Researcher: The target is an HTH iclR-type domain-containing protein from Thermococci: MKNVKVLEALGDGPKTIEEIAEKTGVPAMEVRRYLLRFVEQGKVESYQKDGKLYWKLKEKDELEEEFKYV

The starting nanobody, numbered sequentially along its chain, is: QVQLQESGGGLVQPGGSLRLSCAASGFTFSLYAMSWVRQAPGEGREWVSYISPIRGTTYYARSVKGRFTIARDNVKNTLYLLMDSLKSDDTAVYYCARHRNFRFSLDNIDHWGQGTQVTVSS

This is the structural model for those sequences.
């Protein structure tokens, strides 16, 4: 599935859309759509560095959340 | 329909081992973080272990670290819990749980299985 390939492409570090498209063979426009959906789901975030937009897996935040008894 | 079905529970002596399985269907398993959560009689639900979907990063509650191993098979859509060196305190119903995102919070669990009973007694 194309969405799985896009998310997996971020497993070894942040990437631009063009890098993800090259790695996965998914067209860049589709990559962008999947990434935006993953942002809505809380799975991916983006940042700018050196004038480029990078995308990365949204890591868990252990300082904000802990498992608790219900 | 999201479905999580646990199996592999049973009665075991202290020091024994069990392997729990959770068959997942109705969603793209490889995109989701998963946990095992247990509930002993008369107690709240206690988080046991977590595994991330992409990197396969694992975390364990202190009470089980070194004795339990979480694993996943994204081809078979199955989550596992390998339990070694079992003690009476491990007696509980064990639930497979799917996280909405990658965060460590019971509030981020959006689907639970039916549970499988593990009983450790001499």
């Amino acid at each position: 599935m194309k969405n799985v390939k896009v998310l997996e492409a971020l497993g070894d570090g942040p990437k631009t859309i063009e890098e993800i498209a090259e790695k996965t063979g998914v067209p860049a426009m589709e990559v962008r759509r999947y990434l935006l959906r993953f942002v809505e789901q809380g799975k991916v975030e983006s940042y700018q560095k050196d004038g480029k937009l990078y995308w990365k897996l949204k890591e868990k935040d252990e300082l904000e959340e802990e498992f608790k008894y219900v | 329909q999201v479905q999580l079905q646990e199996s592999g529970g049973g009665l075991v002596q202290p020091g024994g081992s069990l392997r729990l399985s959770c068959a997942a269907s109705g969603f793209t398993f490889s995109l989701y973080a998963m946990s095992w959560v247990r509930q002993a009689p008369g107690e709240g639900r206690e988080w046991v272990s977590y595994i991330s979907p992409i990197r396969g990063t694992t975390y364990y509650a202190r009470s089980v670290k070194g004795r339990f191993t979480i694993a996943r098979d994204n081809v078979k859509n199955t989550l596992y819990l390998l339990m070694d060196s079992l003690k009476s305190d491990d007696t509980a119903v064990y639930y497979c749980a799917r996280h909405r995102n990658f965060r460590f919070s019971l509030d981020n669990i959006d689907h639970w299985g039916q549970g499988t009973q593990v009983t450790v007694s001499s």

Modeller: All structures and outcomes here come from computation rather than measurement.

Researcher: Binder F102, in CDR3, rests against target K43. What is the expected affinity change for F102D?

Modeller: A large decrease, with no reliable pose. Aspartate could pair with lysine, but apparently cannot replace the ring's nonpolar surface.

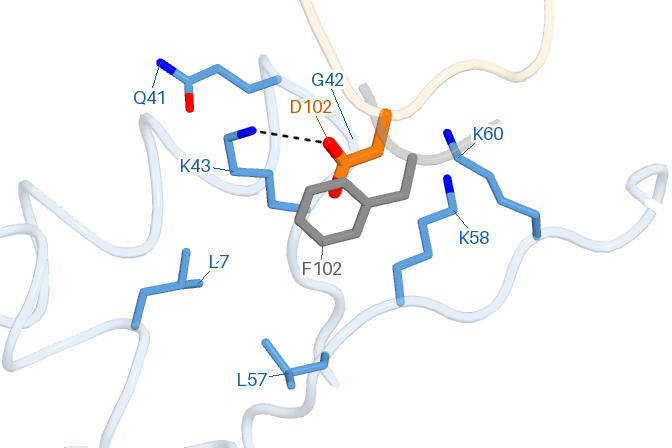
F102D near target K43 and K58, with the old side chain gray, the new orange and target residues blue. In every panel, a dashed line is a polar contact in that particular model; the text follows the consensus of the predictions, so the two can differ.

Researcher: CDR2's I54 contacts target L7, E8 and L57. With I54W, is binding tightened or loosened?

Modeller: Greatly loosened, the prediction says. The pose is uncertain, but tryptophan is probably too bulky for the space beside those leucines.

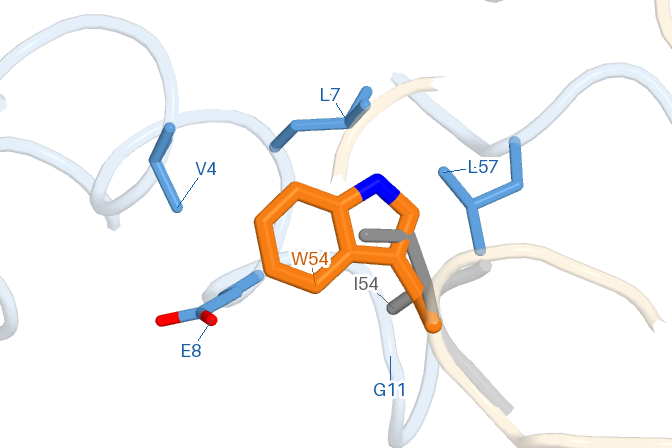
I54W overlaid on the reference pose, near target L7, E8 and L57.

Researcher: F102A/R103E trims the ring beside target K43 and reverses a CDR3 charge that has no steady partner. How is the favourability of binding affected?

Modeller: It is predicted to go down, leaving the contacts unclear. Lost ring packing is plausible, though the charge reversal may also matter.

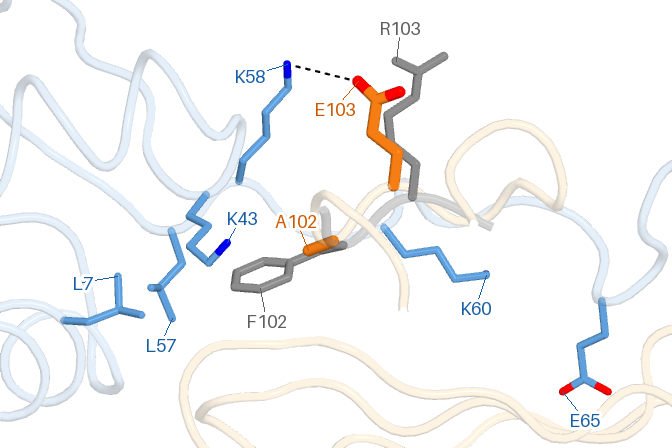
F102A/R103E with target K43, K60 and E65.

Researcher: CDR2's Y59 lies against target K60 and hydrogen-bonds to it. What affinity change is expected for Y59D?

Modeller: None to speak of, so the starting design remains the reference. Aspartate only grazes target L63, suggesting the tyrosine's contacts are dispensable.

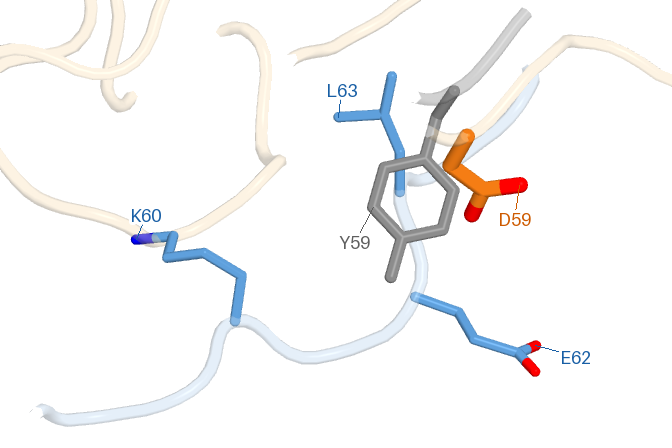
Y59D with target K60, E62 and L63.

Researcher: In CDR1, L31 nestles against target V4, L7 and F38, and its backbone hydrogen-bonds to target K43, which binder Y32 brushes. Does L31E/Y32K tighten or loosen binding?

Modeller: Predicted binding is much looser, without a dependable pose. Burying glutamate in that hydrophobic patch is probably costly, but the edits aren't separated.

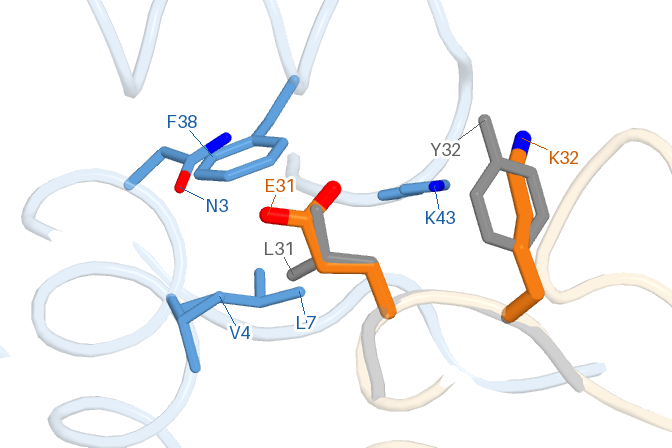
L31E/Y32K overlaid on the reference pose, near target V4, L7, F38 and K43.

Researcher: CDR1's S35 skims target F67, while CDR3's F104 leans on target K60 and F67. How does S35K/F104K affect favourability?

Modeller: It falls sharply in the prediction, and placement is uncertain. Two new charges may be poor company for the target's phenylalanine.

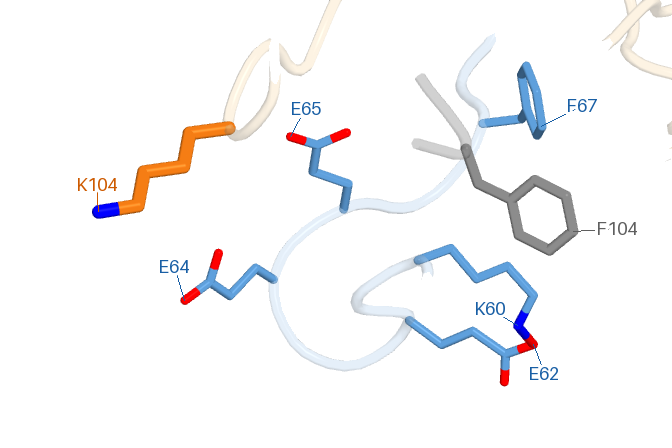
F104K overlaid on the reference pose, near target K60 and F67.

Researcher: F102Q/S105H replaces the ring against target K43 and a CDR3 serine grazing target F67. What is the expected affinity change?

Modeller: A large decrease, with no trustworthy contacts. Polar glutamine may substitute poorly for the ring, although histidine could contribute.

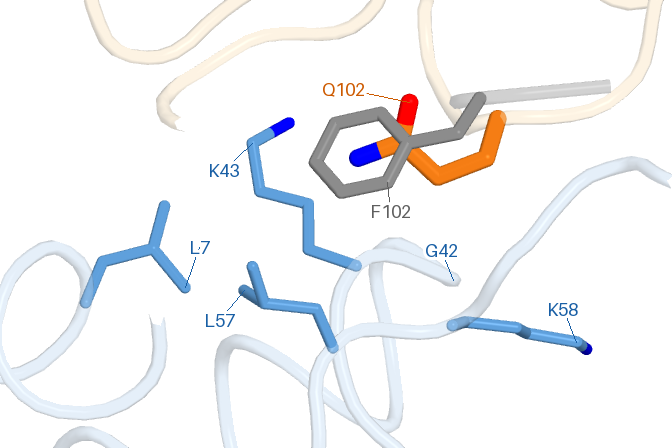
F102Q with target K43, L57 and K58.

Researcher: CDR3's N101 sits against target G42. Is binding tighter or looser with N101Y?

Modeller: Looser, as modelled. No clear pose emerges, but a close approach to glycine's backbone may leave little room for tyrosine.

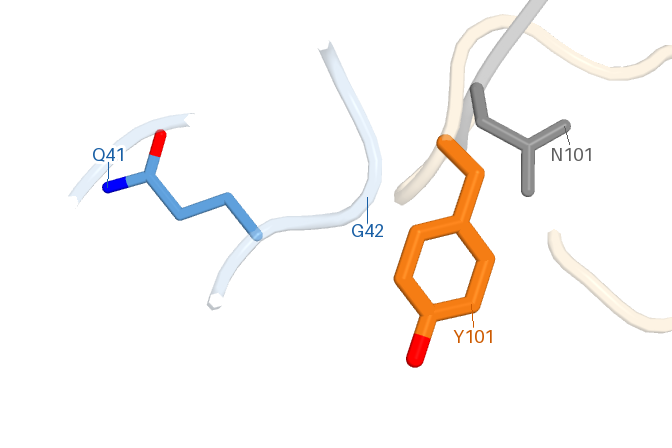
N101Y with target Q41 and G42.

Researcher: CDR2's R55 hydrogen-bonds to the target's G11 backbone, contacts its L57 and salt-bridges its E59. Binder Y32 brushes target K43. What does Y32D/R55N do to favourability?

Modeller: Computed favourability goes down, and the pose is unresolved. Asparagine cannot keep the salt bridge, which may be part of the cost.

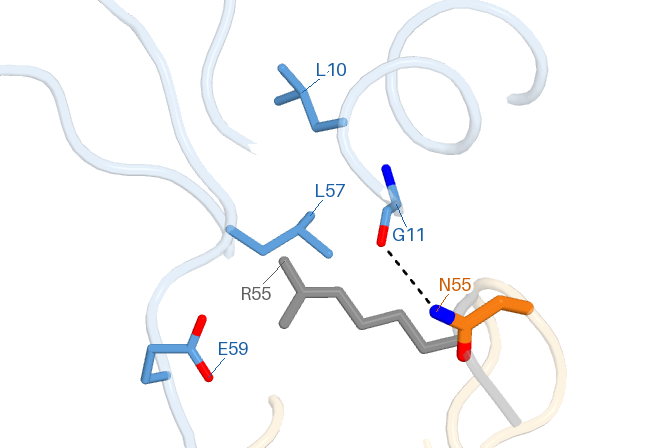
R55N with target G11, L57 and E59.

Researcher: In CDR3, R100 lightly touches target Q41 and K43, and F102 rests on that lysine. How should affinity change with R100S/F102P?

Modeller: A large decrease is predicted, with no settled geometry. Proline removes the ring and may distort the loop; the serine's share is unknown.

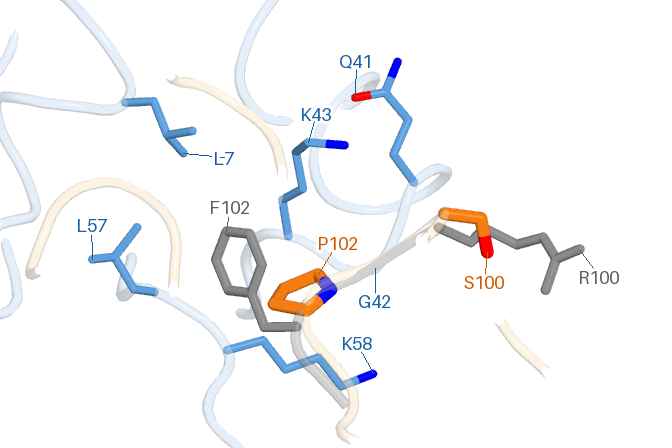
R100S/F102P with target Q41, G42 and K43.

Researcher: H99I/F102E changes CDR3 residues contacting target F67 and K43, respectively. Is binding tightened or loosened?

Modeller: Greatly loosened, by the look of the prediction. Contacts can't be assigned, but glutamate may share aspartate's drawback at binder position 102, whatever isoleucine does.

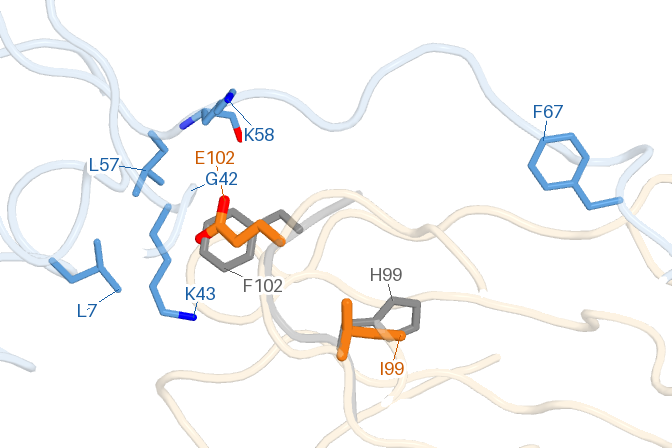
H99I/F102E with target K43, K58 and F67.

Researcher: Y59W enlarges the CDR2 ring that meets target K60 and removes its hydroxyl. How is favourability affected?

Modeller: It goes up in the prediction, and this becomes the reference. The pose shifts: binder W59 and Y50 settle against target L63, and binder S52 hydrogen-bonds to target E59. The binder loses L31's bond to target K43, W47's contact with target F67 and R55's salt bridge to target E59. Aromatic packing around the leucine, with the new hydrogen bond, seemingly outweighs those losses.

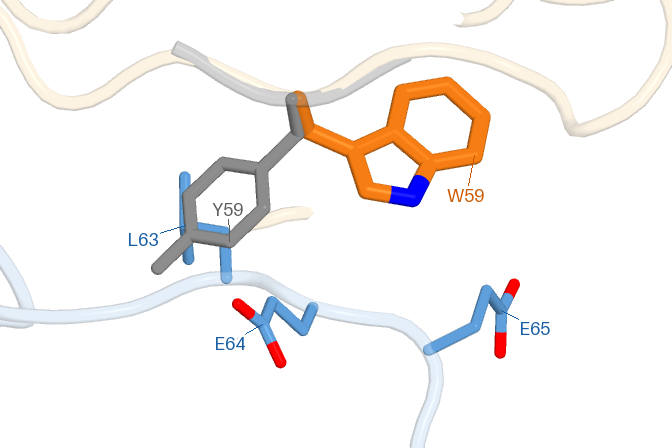
Y59W near target L63, with the old binder overlaid on the new pose.

Researcher: Binder I54 and R55 now both contact target L57 and E59. The isoleucine retains target L7 and E8, while the arginine bonds to the target backbone and salt-bridges its D61. What affinity change is expected for I54H/R55L?

Modeller: A large decrease, without a credible pose. Histidine brings polarity to a hydrophobic contact and leucine removes a charge pair; either could be responsible.

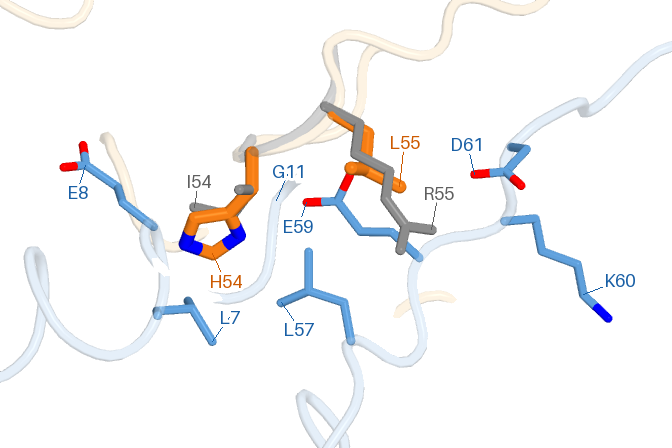
I54H/R55L overlaid on the reference pose, near target L7, L57, E59 and D61.

Researcher: CDR1's S30 just reaches target V4, and CDR2's Y50 presses on target L63. Does S30M/Y50L tighten or loosen binding?

Modeller: Modelled binding loosens greatly, and the arrangement is uncertain. Leucine may cover less than the ring, or methionine may crowd the target helix.

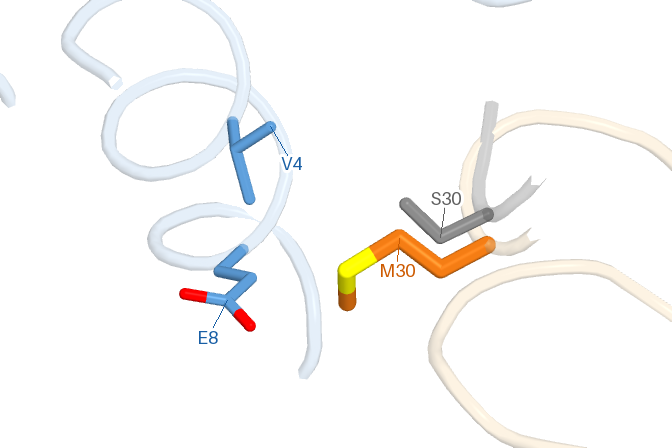
S30M with target V4 and E8.

Researcher: R55K/G56K keeps the positive charge facing target D61 and adds another where CDR2's glycine skims target E59. What happens to favourability?

Modeller: It is predicted to rise, and both edits join the reference. Binder K55 retains target L57, E59 and the D61 salt bridge, but not the G11 bond. Binder K56 only grazes target E59, while binder L31 regains its bond to target K43. Extra positive charge may suit this acidic loop, though neither edit is isolated.

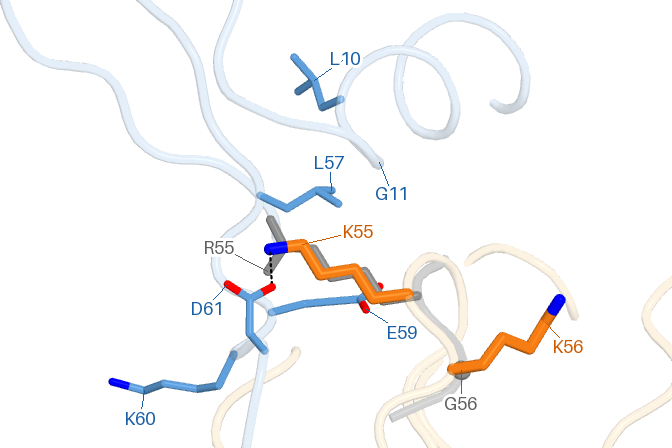
R55K/G56K with target L57, E59 and D61.

Researcher: In CDR3, F104 now contacts target L63, and L106 brushes target Y69. What is the expected affinity change for F104L/L106Y?

Modeller: An increase, so both are carried forward. Binder L104 lies against target F67, and binder Y106 against target V70. Together they may fit the target's hydrophobic tail better.

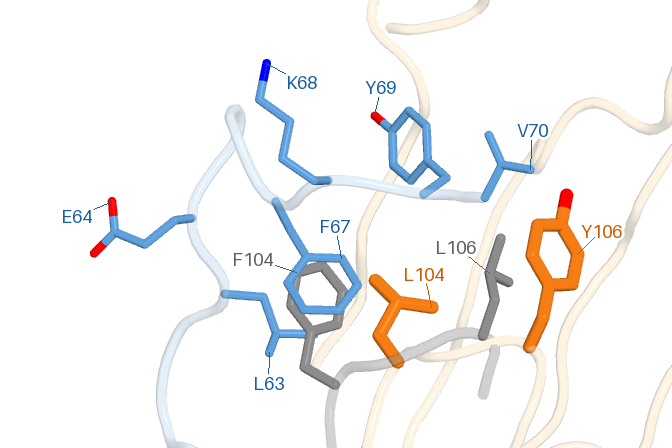
F104L/L106Y with target L63, F67, Y69 and V70.

Researcher: Binder K55 holds target L57, E59 and D61, while binder F102 now meets target K43, K58 and E59. With K55D/F102Y, is binding tightened or loosened?

Modeller: Much loosened in the prediction, with no reliable placement. Aspartate probably repels the acidic loop, and the added hydroxyl's effect can't be separated from that.

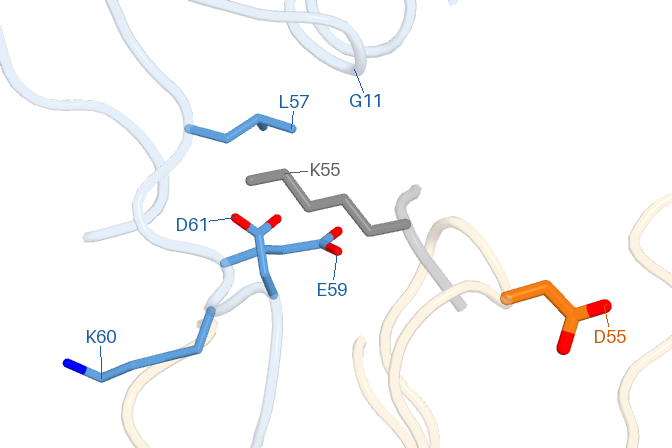
K55D overlaid on the reference pose, near target E59 and D61.

Researcher: Which design ranks best overall?

Modeller: The one carrying R55K/G56K/Y59W/F104L/L106Y, with a confidently modelled interface and far better predicted binding than the start: QVQLQESGGGLVQPGGSLRLSCAASGFTFSLYAMSWVRQAPGEGREWVSYISPIKKTTWYARSVKGRFTIARDNVKNTLYLLMDSLKSDDTAVYYCARHRNFRLSYDNIDHWGQGTQVTVSS

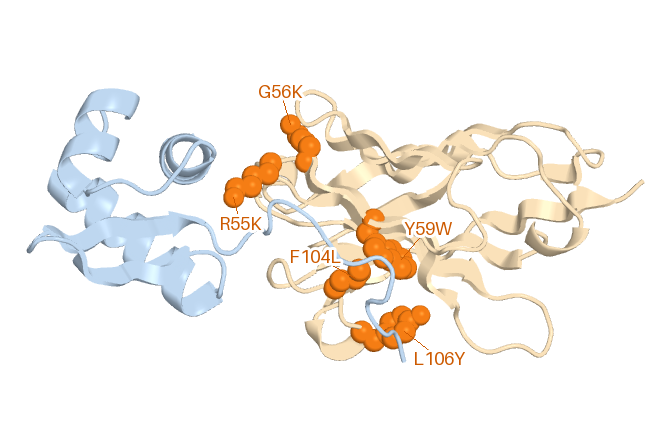
The final complex, target pale blue and binder pale orange, with side chains differing from the start as orange spheres.

Researcher: What does this target want from a binder?

Modeller: The predictions favour aliphatic side chains at binder positions 31 and 54, against the target patch of V4, L7, F38 and L57. In CDR2, they favour positive charge near target E59 and D61, a hydrogen-bonding serine at 52, and aromatics at 50 and 59 around target L63. In CDR3, they favour phenylalanine at 102 against target K43 and K58, with leucine at 104 and tyrosine at 106 along the tail.

They disfavour bulky rings at binder positions 54 and 101, and aspartate at 102. Charges at 31 or 104 and an acid at 55 also look worth avoiding, although that evidence comes only from paired edits.